# Mutating a minibinder against a small zinc finger protein

The target is the small CPxCG-related zinc finger protein from Haloprofundus.

Target sequence: MDPTTGAMDPKTKRQHECAIAVPRTERDAAVELIRDDILSELTEECPECGHYATLSTYEPTFFEGRDPEKISVAFTCPSCEWPIGLNL

Starting binder: SEFEWTPEHEEMMRKMMEEFIEEYAKEKGMSPEEQEEFKKKFANNPKQQRIFKKIFKALIKKFGAQ

Modelled complex:
């Protein structure tokens, strides 16, 4: 069972002051919310290949980061797979 | 209603970008040379920086990070 915490206890208080936190058990739902509510409103050229698209069309890929309490996700350009990524 | 961009927000964004660059490069198995090239492309691209900042601002508004 993966530990998931967004900094709701004293240990994570330092991270809480300046960090965005999403529980790992909720990461699929959080990514959908990010795509639906944030990325859907951003239409940009891919910084690498120039593919012009709404960022909600980018494919999410999770990966393992150094901090097990964060979600590491890359949204990759559908044309060249250039990543726009977040560690939450 | 106005979002105020602070030096603390700038530092948070910079740390998140650097962490992402390093971790993604490791996930993809990049050599040290490939990782350095990726870092330069990511960090030195104004369009990448602008897009990331827009996303970061929206994340703060939606999730309430301090």
């Amino acid at each position: 069972m993966d530990p998931t915490t967004g900094a709701m206890d004293p240990k994570t208080k330092r991270q809480h002051e300046c960090a965005i936190a999403v529980p790992r058990t909720e990461r699929d739902a959080a990514v959908e919310l990010i795509r639906d509510d944030i990325l859907s409103e951003l239409t940009e050229e891919c910084p690498e290949c120039g593919h012009y698209a709404t960022l909600s069309t980018y494919e999410p890929t999770f990966f393992e980061g150094r901090d097990p309490e964060k979600i590491s996700v890359a949204f990759t350009c559908p044309s060249c797979e250039w990543p726009i990524g977040l560690n939450l | 209603s106005e979002f105020e961009w602070t030096p603390e927000h700038e530092e948070m964004m910079r740390k998140m970008m650097e962490e992402f660059i390093e971790e993604y490069a490791k996930e993809k198995g990049m050599s040290p040379e490939e990782q350095e090239e990726f870092k330069k492309k990511f960090a030195n691209n104004p369009k990448q920086q602008r897009i990331f900042k827009k996303i970061f601002k929206a994340l703060i508004k939606k999730f309430g990070a301090q």

All the structures and binding effects described here were computed, and none was measured.

1. The first mutant combined M12W and E23G in the binder's first helix. M12 had rested against target A19, while E23 lay along target G65 and R66 and hydrogen-bonded to S72, N87 and the R66 backbone. The pair was predicted to be tolerated, and the starting design remained the baseline. Tryptophan spread over target C18, A19 and I20 and bonded to the C18 backbone, while glycine gave up the glutamate's bonds. A gain may have offset a loss.

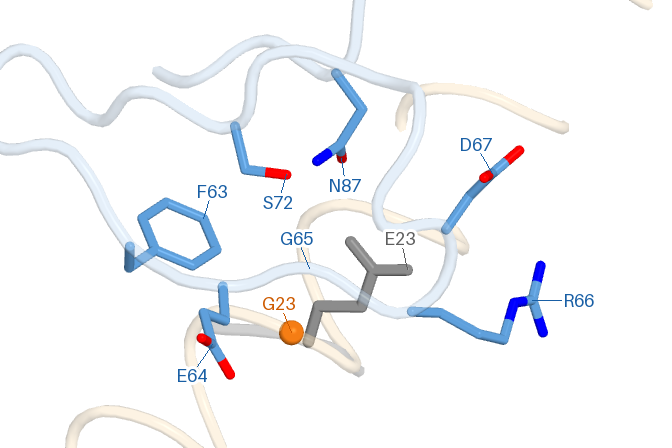
E23G near target G65, R66, S72 and N87, with the old side chain gray, the new one orange and target residues blue. Each close-up shows one of several predicted models, with close polar atoms joined by dashes; the description keeps to bonds found in a majority of the models.

2. E23D shortened the same glutamate, and F63Y added a hydroxyl to a third-helix ring that touched target L33 and I34. Computed binding went up, making this the new baseline. Aspartate kept the bonds to target N87 and the R66 backbone and added a salt bridge with R66. Tyrosine settled against target V22, P23, E26 and A30, a partly polar patch that may suit its hydroxyl. Either mutation could have supplied the gain.

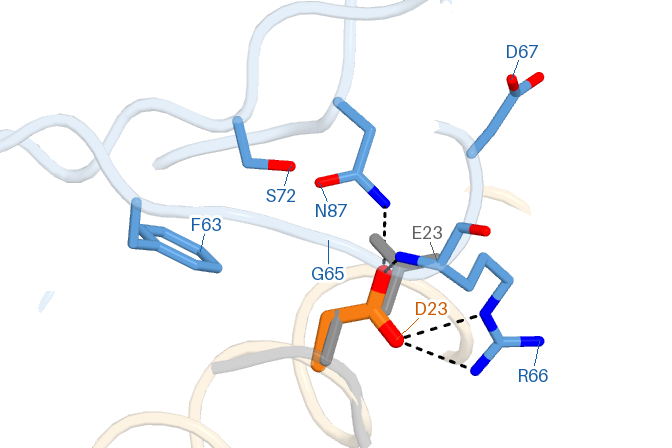
E23D beside target G65, R66, S72 and N87.

3. Next came E19D and D23N. Binder E19 leaned on target R66, the salt-bridge partner of D23. This combination was predicted to be damaging and was dropped. D19 only grazed target N87, and neutral N23 kept the R66 backbone bond but lost the salt bridge and the bond to N87. A looser hold on the arginine is a plausible cause, though the mutations were not separated.

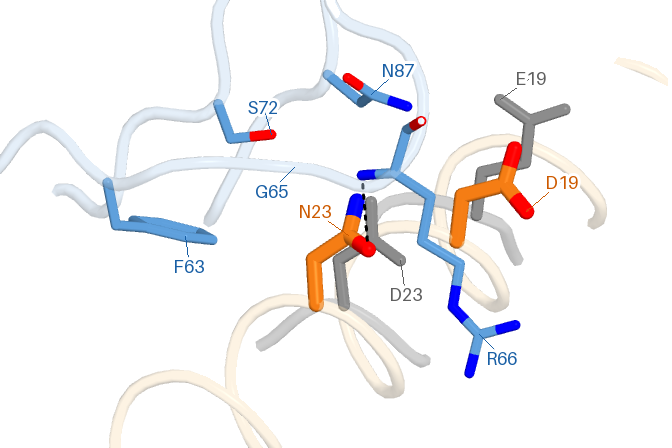
D23N and E19D with target F63, G65, R66, S72 and N87.

4. F20L replaced a first-helix ring nestled among target F63, A74, P83, G85 and L86. Computed binding went down, and the baseline stood. Leucine lay against target G85, L86 and N87 but no longer reached F63, A74 or P83. Being hydrophobic was apparently not enough, as this surface seems to need the breadth of a ring.

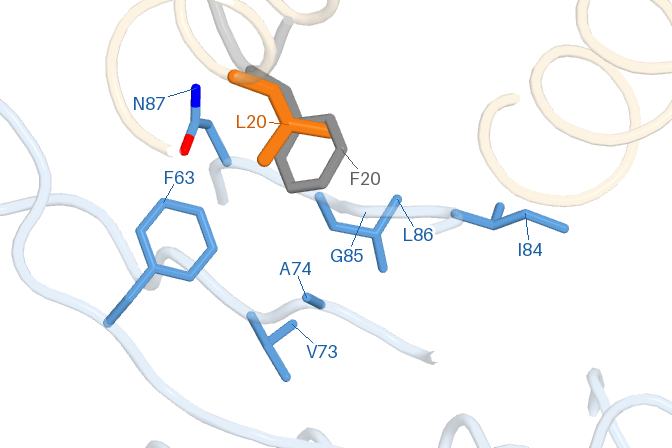
F20L among target F63, A74, G85, L86 and N87.

5. E19D, at the residue resting on target R66, was paired with L59F in the third helix, where leucine touched target I20, I34 and L88. The prediction was a damaging one, so neither was kept. D19 formed a salt bridge with R66 this time. F59 met target I38 and L88 but left I20 and I34, and binder F20, F52 and F56 lost hydrophobic contacts too. The bulkier ring may have disturbed its neighbors, although E19D could share the blame.

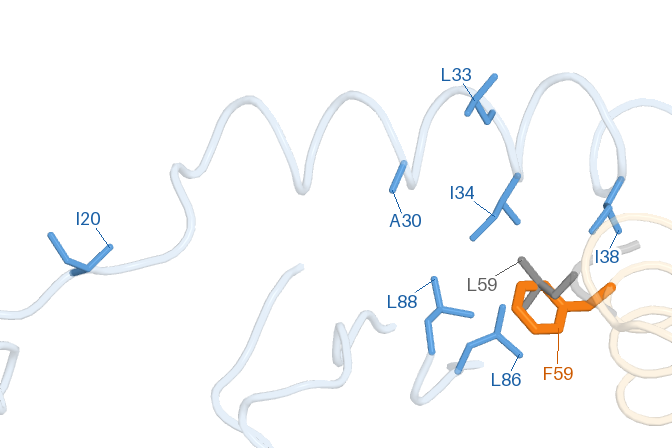
L59F near target I20, I34, I38, L86 and L88.

6. K54F put an aromatic ring in place of a third-helix lysine that lay against target L42. Computed binding held about level, and the baseline was unchanged. The ring touched target I38, E41 and L42, while binder I55 lost contact with target L86. The added hydrophobic surface may simply have traded one contact for another.

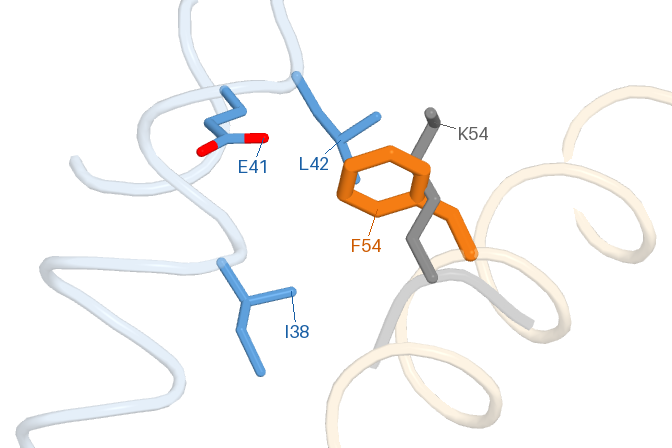
K54F beside target I38, E41 and L42.

7. Y24F and Q35A were made together. Binder Y24 sat against target F63, A74 and P83 and hydrogen-bonded to the E81 backbone, whereas Q35, in the second helix, had no lasting target contact. The mutant was predicted to be advantageous and became the baseline. F24 kept the ring contacts without the hydrogen bond, and A35 stayed clear of the target. A plain ring may suit this nonpolar patch, or alanine may have steadied its helix, but the contacts do not settle which.

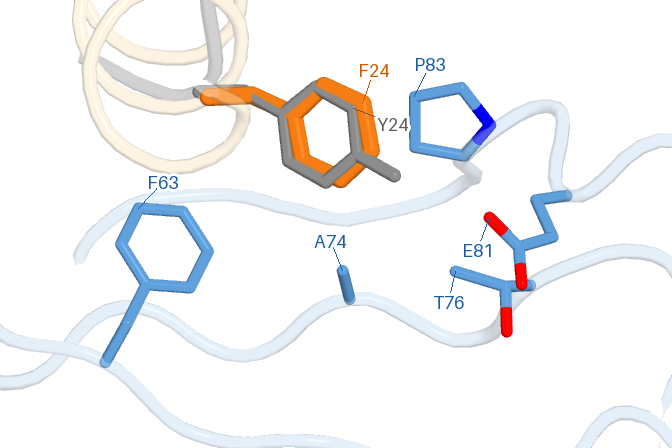
Y24F with target F63, A74, T76, E81 and P83.

8. F20Q made the ring over target F63, A74, P83, G85 and L86 a polar side chain, and I55M altered a third-helix residue touching target I34, I38 and L86. Computed binding went down sharply, and both were discarded. The binder shifted on the target. Q20 bonded to the backbone of target N87 and L88, and M55 moved to target L39 and G85. Losing the ring probably mattered, as it had with F20L, but I55M may have contributed.

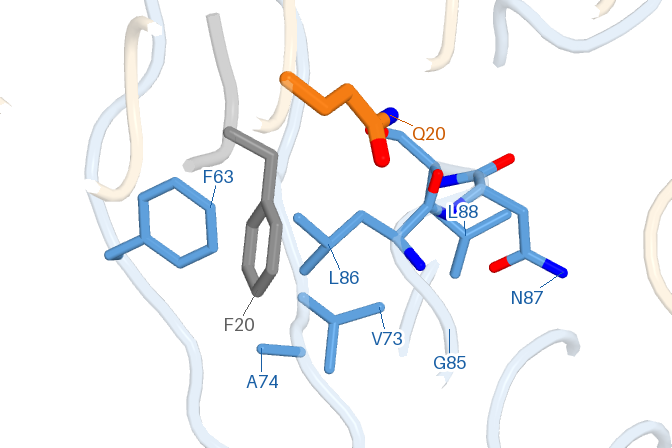
F20Q among target F63, A74, G85, L86, N87 and L88.

9. F42Y added a hydroxyl to a second-helix ring resting on target W82. This proved advantageous in the prediction and was carried into the baseline. Tyrosine kept W82, also touched target P83, and hydrogen-bonded to the P83 backbone, while binder N45 gained contact with W82. The hydroxyl likely helped by finding a backbone partner at no cost to the aromatic packing.

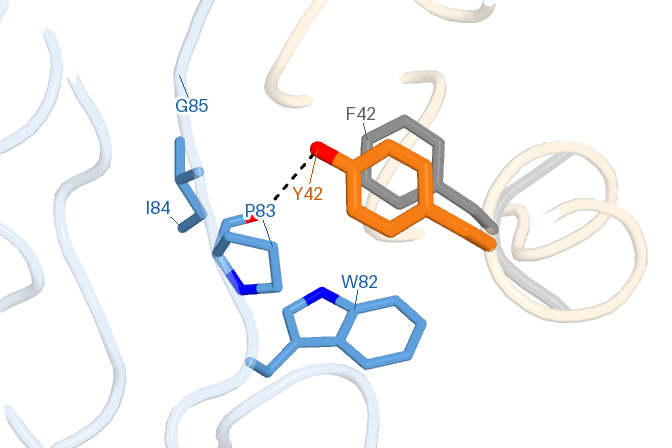
F42Y beside target W82, P83, I84 and G85.

10. Q48M changed a third-helix glutamine that both lay against target W82 and hydrogen-bonded to it. Computed binding went down, so glutamine stayed. Methionine touched target P47, W82 and I84 but lacked the hydrogen bond. Nearby, binder N45 lost W82 and its bond to the target P47 backbone, and binder K47 lost its salt bridge with target E45. Extra nonpolar contact seemingly could not replace this polar network.

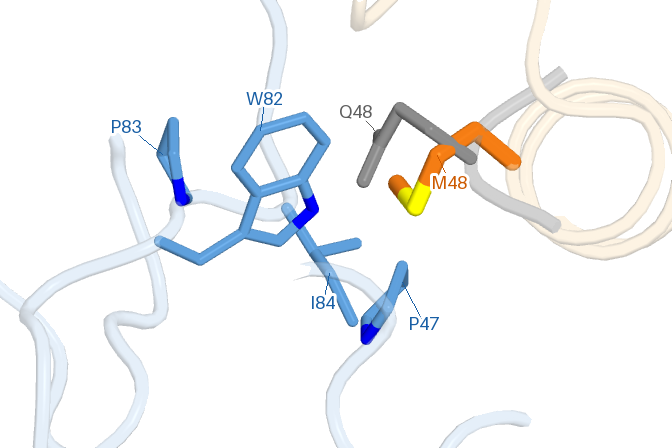
Q48M with target P47, W82, P83 and I84.

11. Q48M, again replacing a partner of target W82, was joined by A65L near the binder's C-terminus, where alanine touched target H16. The pair was predicted to be damaging and was set aside. M48 made the same contacts as before, and L65 left H16 and merely brushed target A19 and I20. Binder E8 and H9 also lost hold of target R14 and C18. Since Q48M was unfavorable alone, the leucine's own effect was unclear.

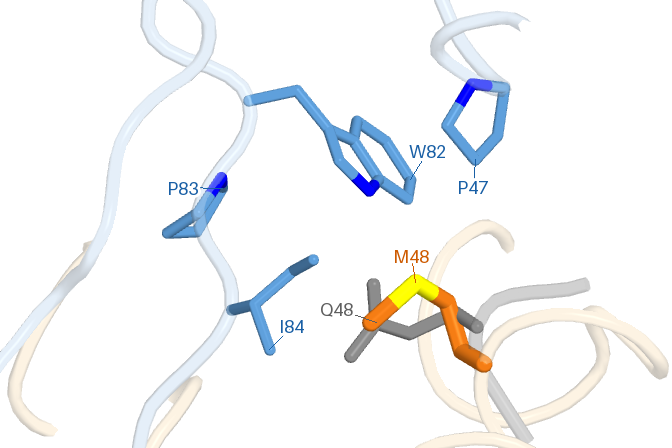
Q48M, from the mutant with A65L, near target P47, W82 and I84.

12. Another mutant combined Q48M, beside target W82, with F52H, at a third-helix ring resting on target L86. Down went computed binding, and the baseline was retained. The binder moved on the target, with M48 again unable to bond to W82 and H52 only skimming target I84 and G85. A smaller, more polar ring may be a poor partner for L86, though Q48M could account for the decline.

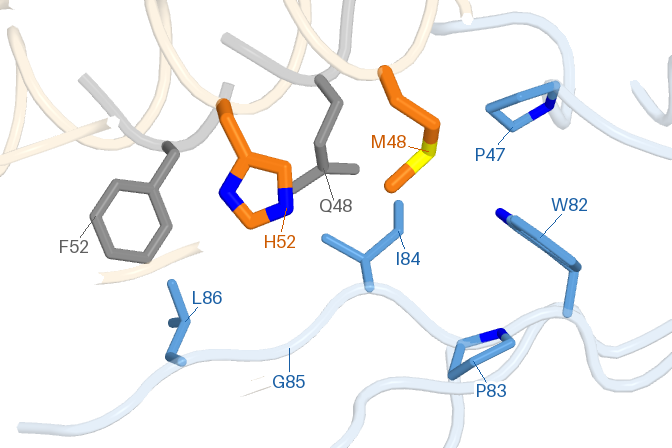
Q48M and F52H with target P47, W82, I84, G85 and L86.

13. K15R, at a first-helix position with no regular target contact, accompanied Q48M at the glutamine bonded to target W82. Together they were predicted to be damaging, and neither was adopted. R15 also stayed off the target, while M48 reproduced the losses at binder N45 and K47. That pattern pointed to the methionine as the likelier cause.

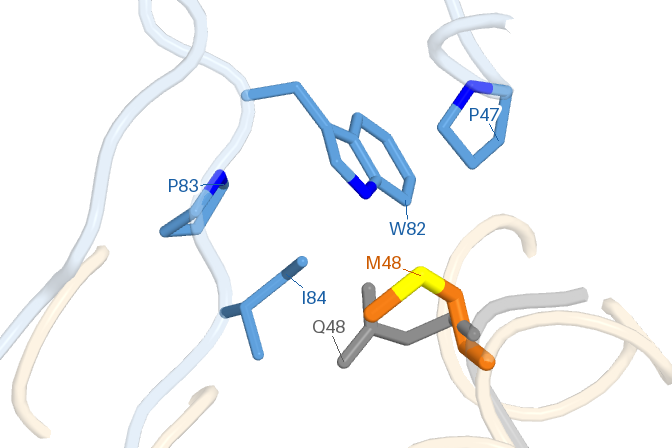
Q48M, from the mutant with K15R, near target P47, W82 and I84.

14. I21T was then combined with Q48M. Binder I21, in the first helix, only brushed target P83, and Q48 held target W82. Computed binding went down, leaving the baseline in place. T21 made no lasting target contact, and M48 again traded its hydrogen bond for nonpolar contacts. That trade may be explanation enough, so little could be learned about threonine.

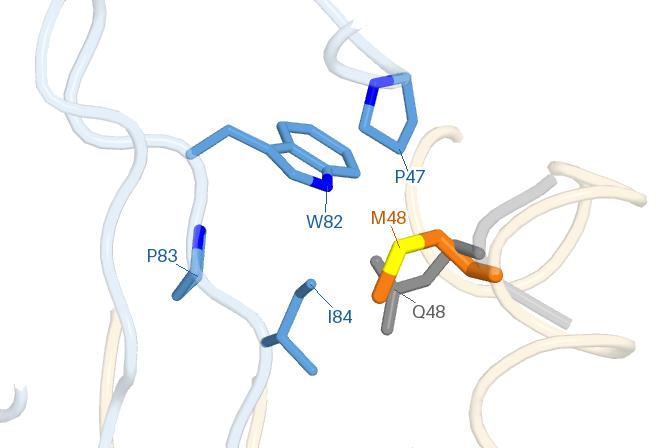
Q48M, from the mutant with I21T, near target P47, W82 and I84.

15. N45D put a negative charge in the loop before the binder's third helix. The asparagine had touched target P47 and W82 and hydrogen-bonded to the P47 backbone. The swap was predicted to be damaging and was not kept. Aspartate hardly reached P47, and binder K47 lost its salt bridge with target E45. Unlike asparagine, aspartate cannot donate a side-chain hydrogen bond, and the nearby target E45 and E48 may have repelled it.

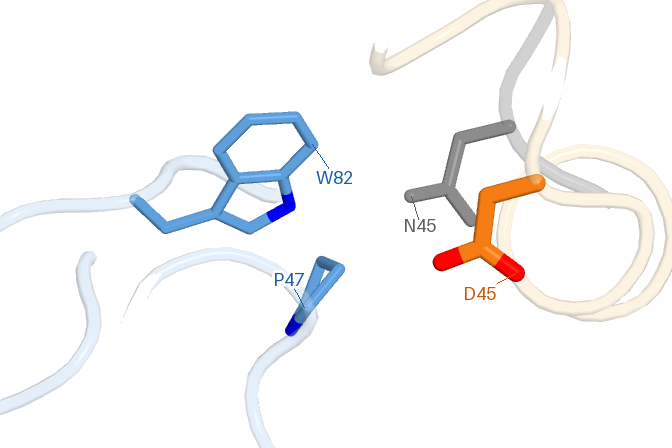
N45D beside target P47 and W82.

16. M16E and K62M were tested together. Binder M16, in the first helix, touched target I20, and K62, in the third, was just within reach of target L33. They were predicted to be tolerated, without displacing the baseline. E16 left I20 and came only faintly into contact with target K70, while M62 settled against L33. A hydrophobic contact gained may have balanced the one lost.

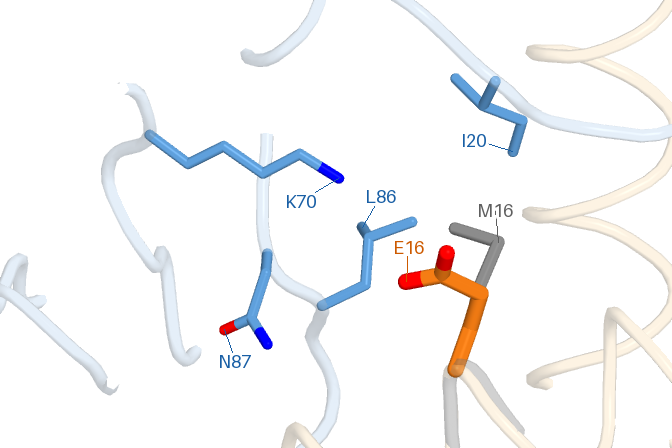
M16E near target I20, K70, L86 and N87.

17. E19R reversed the charge of the binder residue lying against target R66. Computed binding went down steeply, so glutamate was retained. The new arginine still touched R66, bringing like charges close together, and binder E8 and H9 lost their contacts with target R14 and C18. Repulsion from R66 is the most natural explanation.

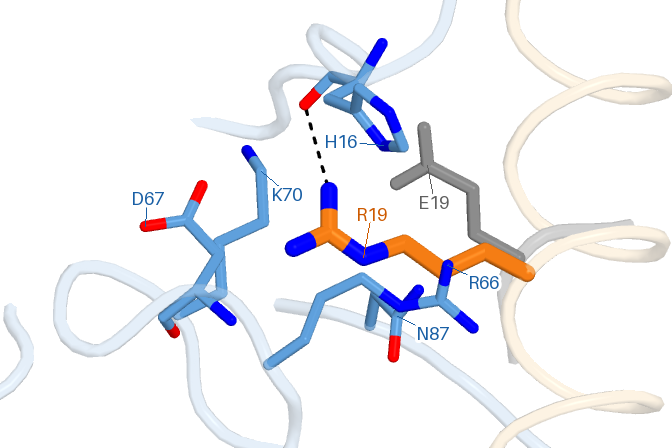
E19R with target R66, D67, K70 and N87.

18. K15R was tried alone, at the binder lysine that had no consistent target partner. Computed binding was essentially unchanged, as was the baseline. Arginine likewise stayed out of the interface and preserved the charge, which probably explains the lack of effect. This supported Q48M as the source of the decline in mutant 13.

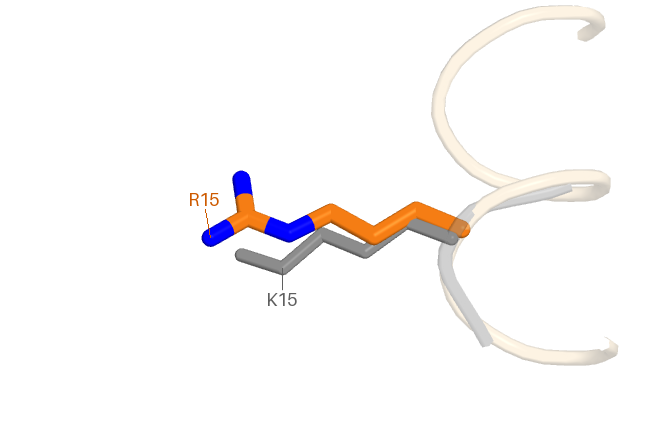
K15R, with no target residue close enough to be drawn.

19. Q48D placed a shorter, acidic side chain where glutamine lay against and bonded to target W82. It was predicted to be severely damaging and was rejected. Aspartate kept a hydrogen bond to W82 but lost the packing, and binder N45 lost its bond to the target P47 backbone. Its charge may also be unwelcome near the target's glutamates. Taken with Q48M, this suggested that the position needs length and neutral polarity together.

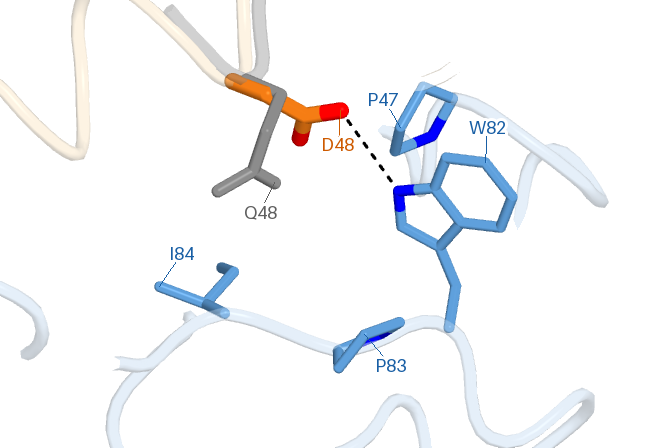
Q48D with target P47, W82, P83 and I84.

The best design was mutant 9, which carried E23D, Y24F, Q35A, F42Y and F63Y. Its predicted binding was far better than that of the starting design, and its interface was modelled with confidence.

Final binder: SEFEWTPEHEEMMRKMMEEFIEDFAKEKGMSPEEAEEFKKKYANNPKQQRIFKKIFKALIKKYGAQ

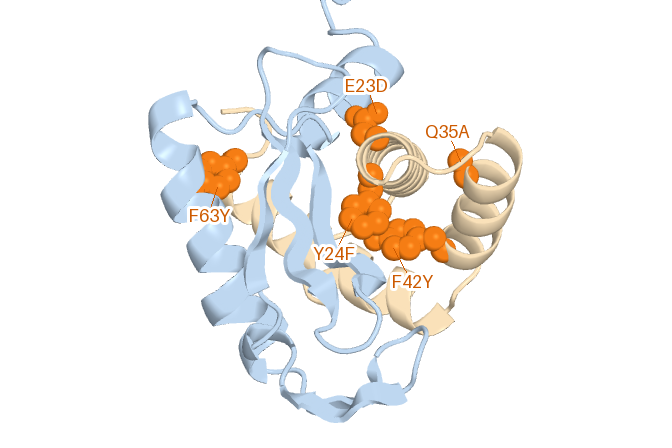
The final complex, with the target pale blue, the binder pale orange and side chains that differ from the start shown as orange spheres.

For this target, the predictions favor aromatic rings at binder positions 20 and 24, covering target F63, A74 and P83, with no support for a smaller or polar residue at 20. Beside target W82, they favor tyrosine at 42, which reaches the P83 backbone, and neutral amides at 45 and 48. Aspartate at either amide position, and methionine at 48, lowered computed binding. Near target R66, they favor keeping glutamate at 19 and aspartate at 23, and strongly disfavor arginine at 19.

Along the third helix, the modelled interface relies on binder F52, I55, F56 and L59 meeting hydrophobic target residues such as I20, I34, I38 and L86. The replacements tried at 52, 55 and 59 all came in unfavorable pairs, so the case for keeping those side chains is suggestive only. The same caution applies to D23, F24, A35 and Y63, which arrived in favorable pairs. Binder positions 15 and 54 each accepted a substitution with little predicted effect.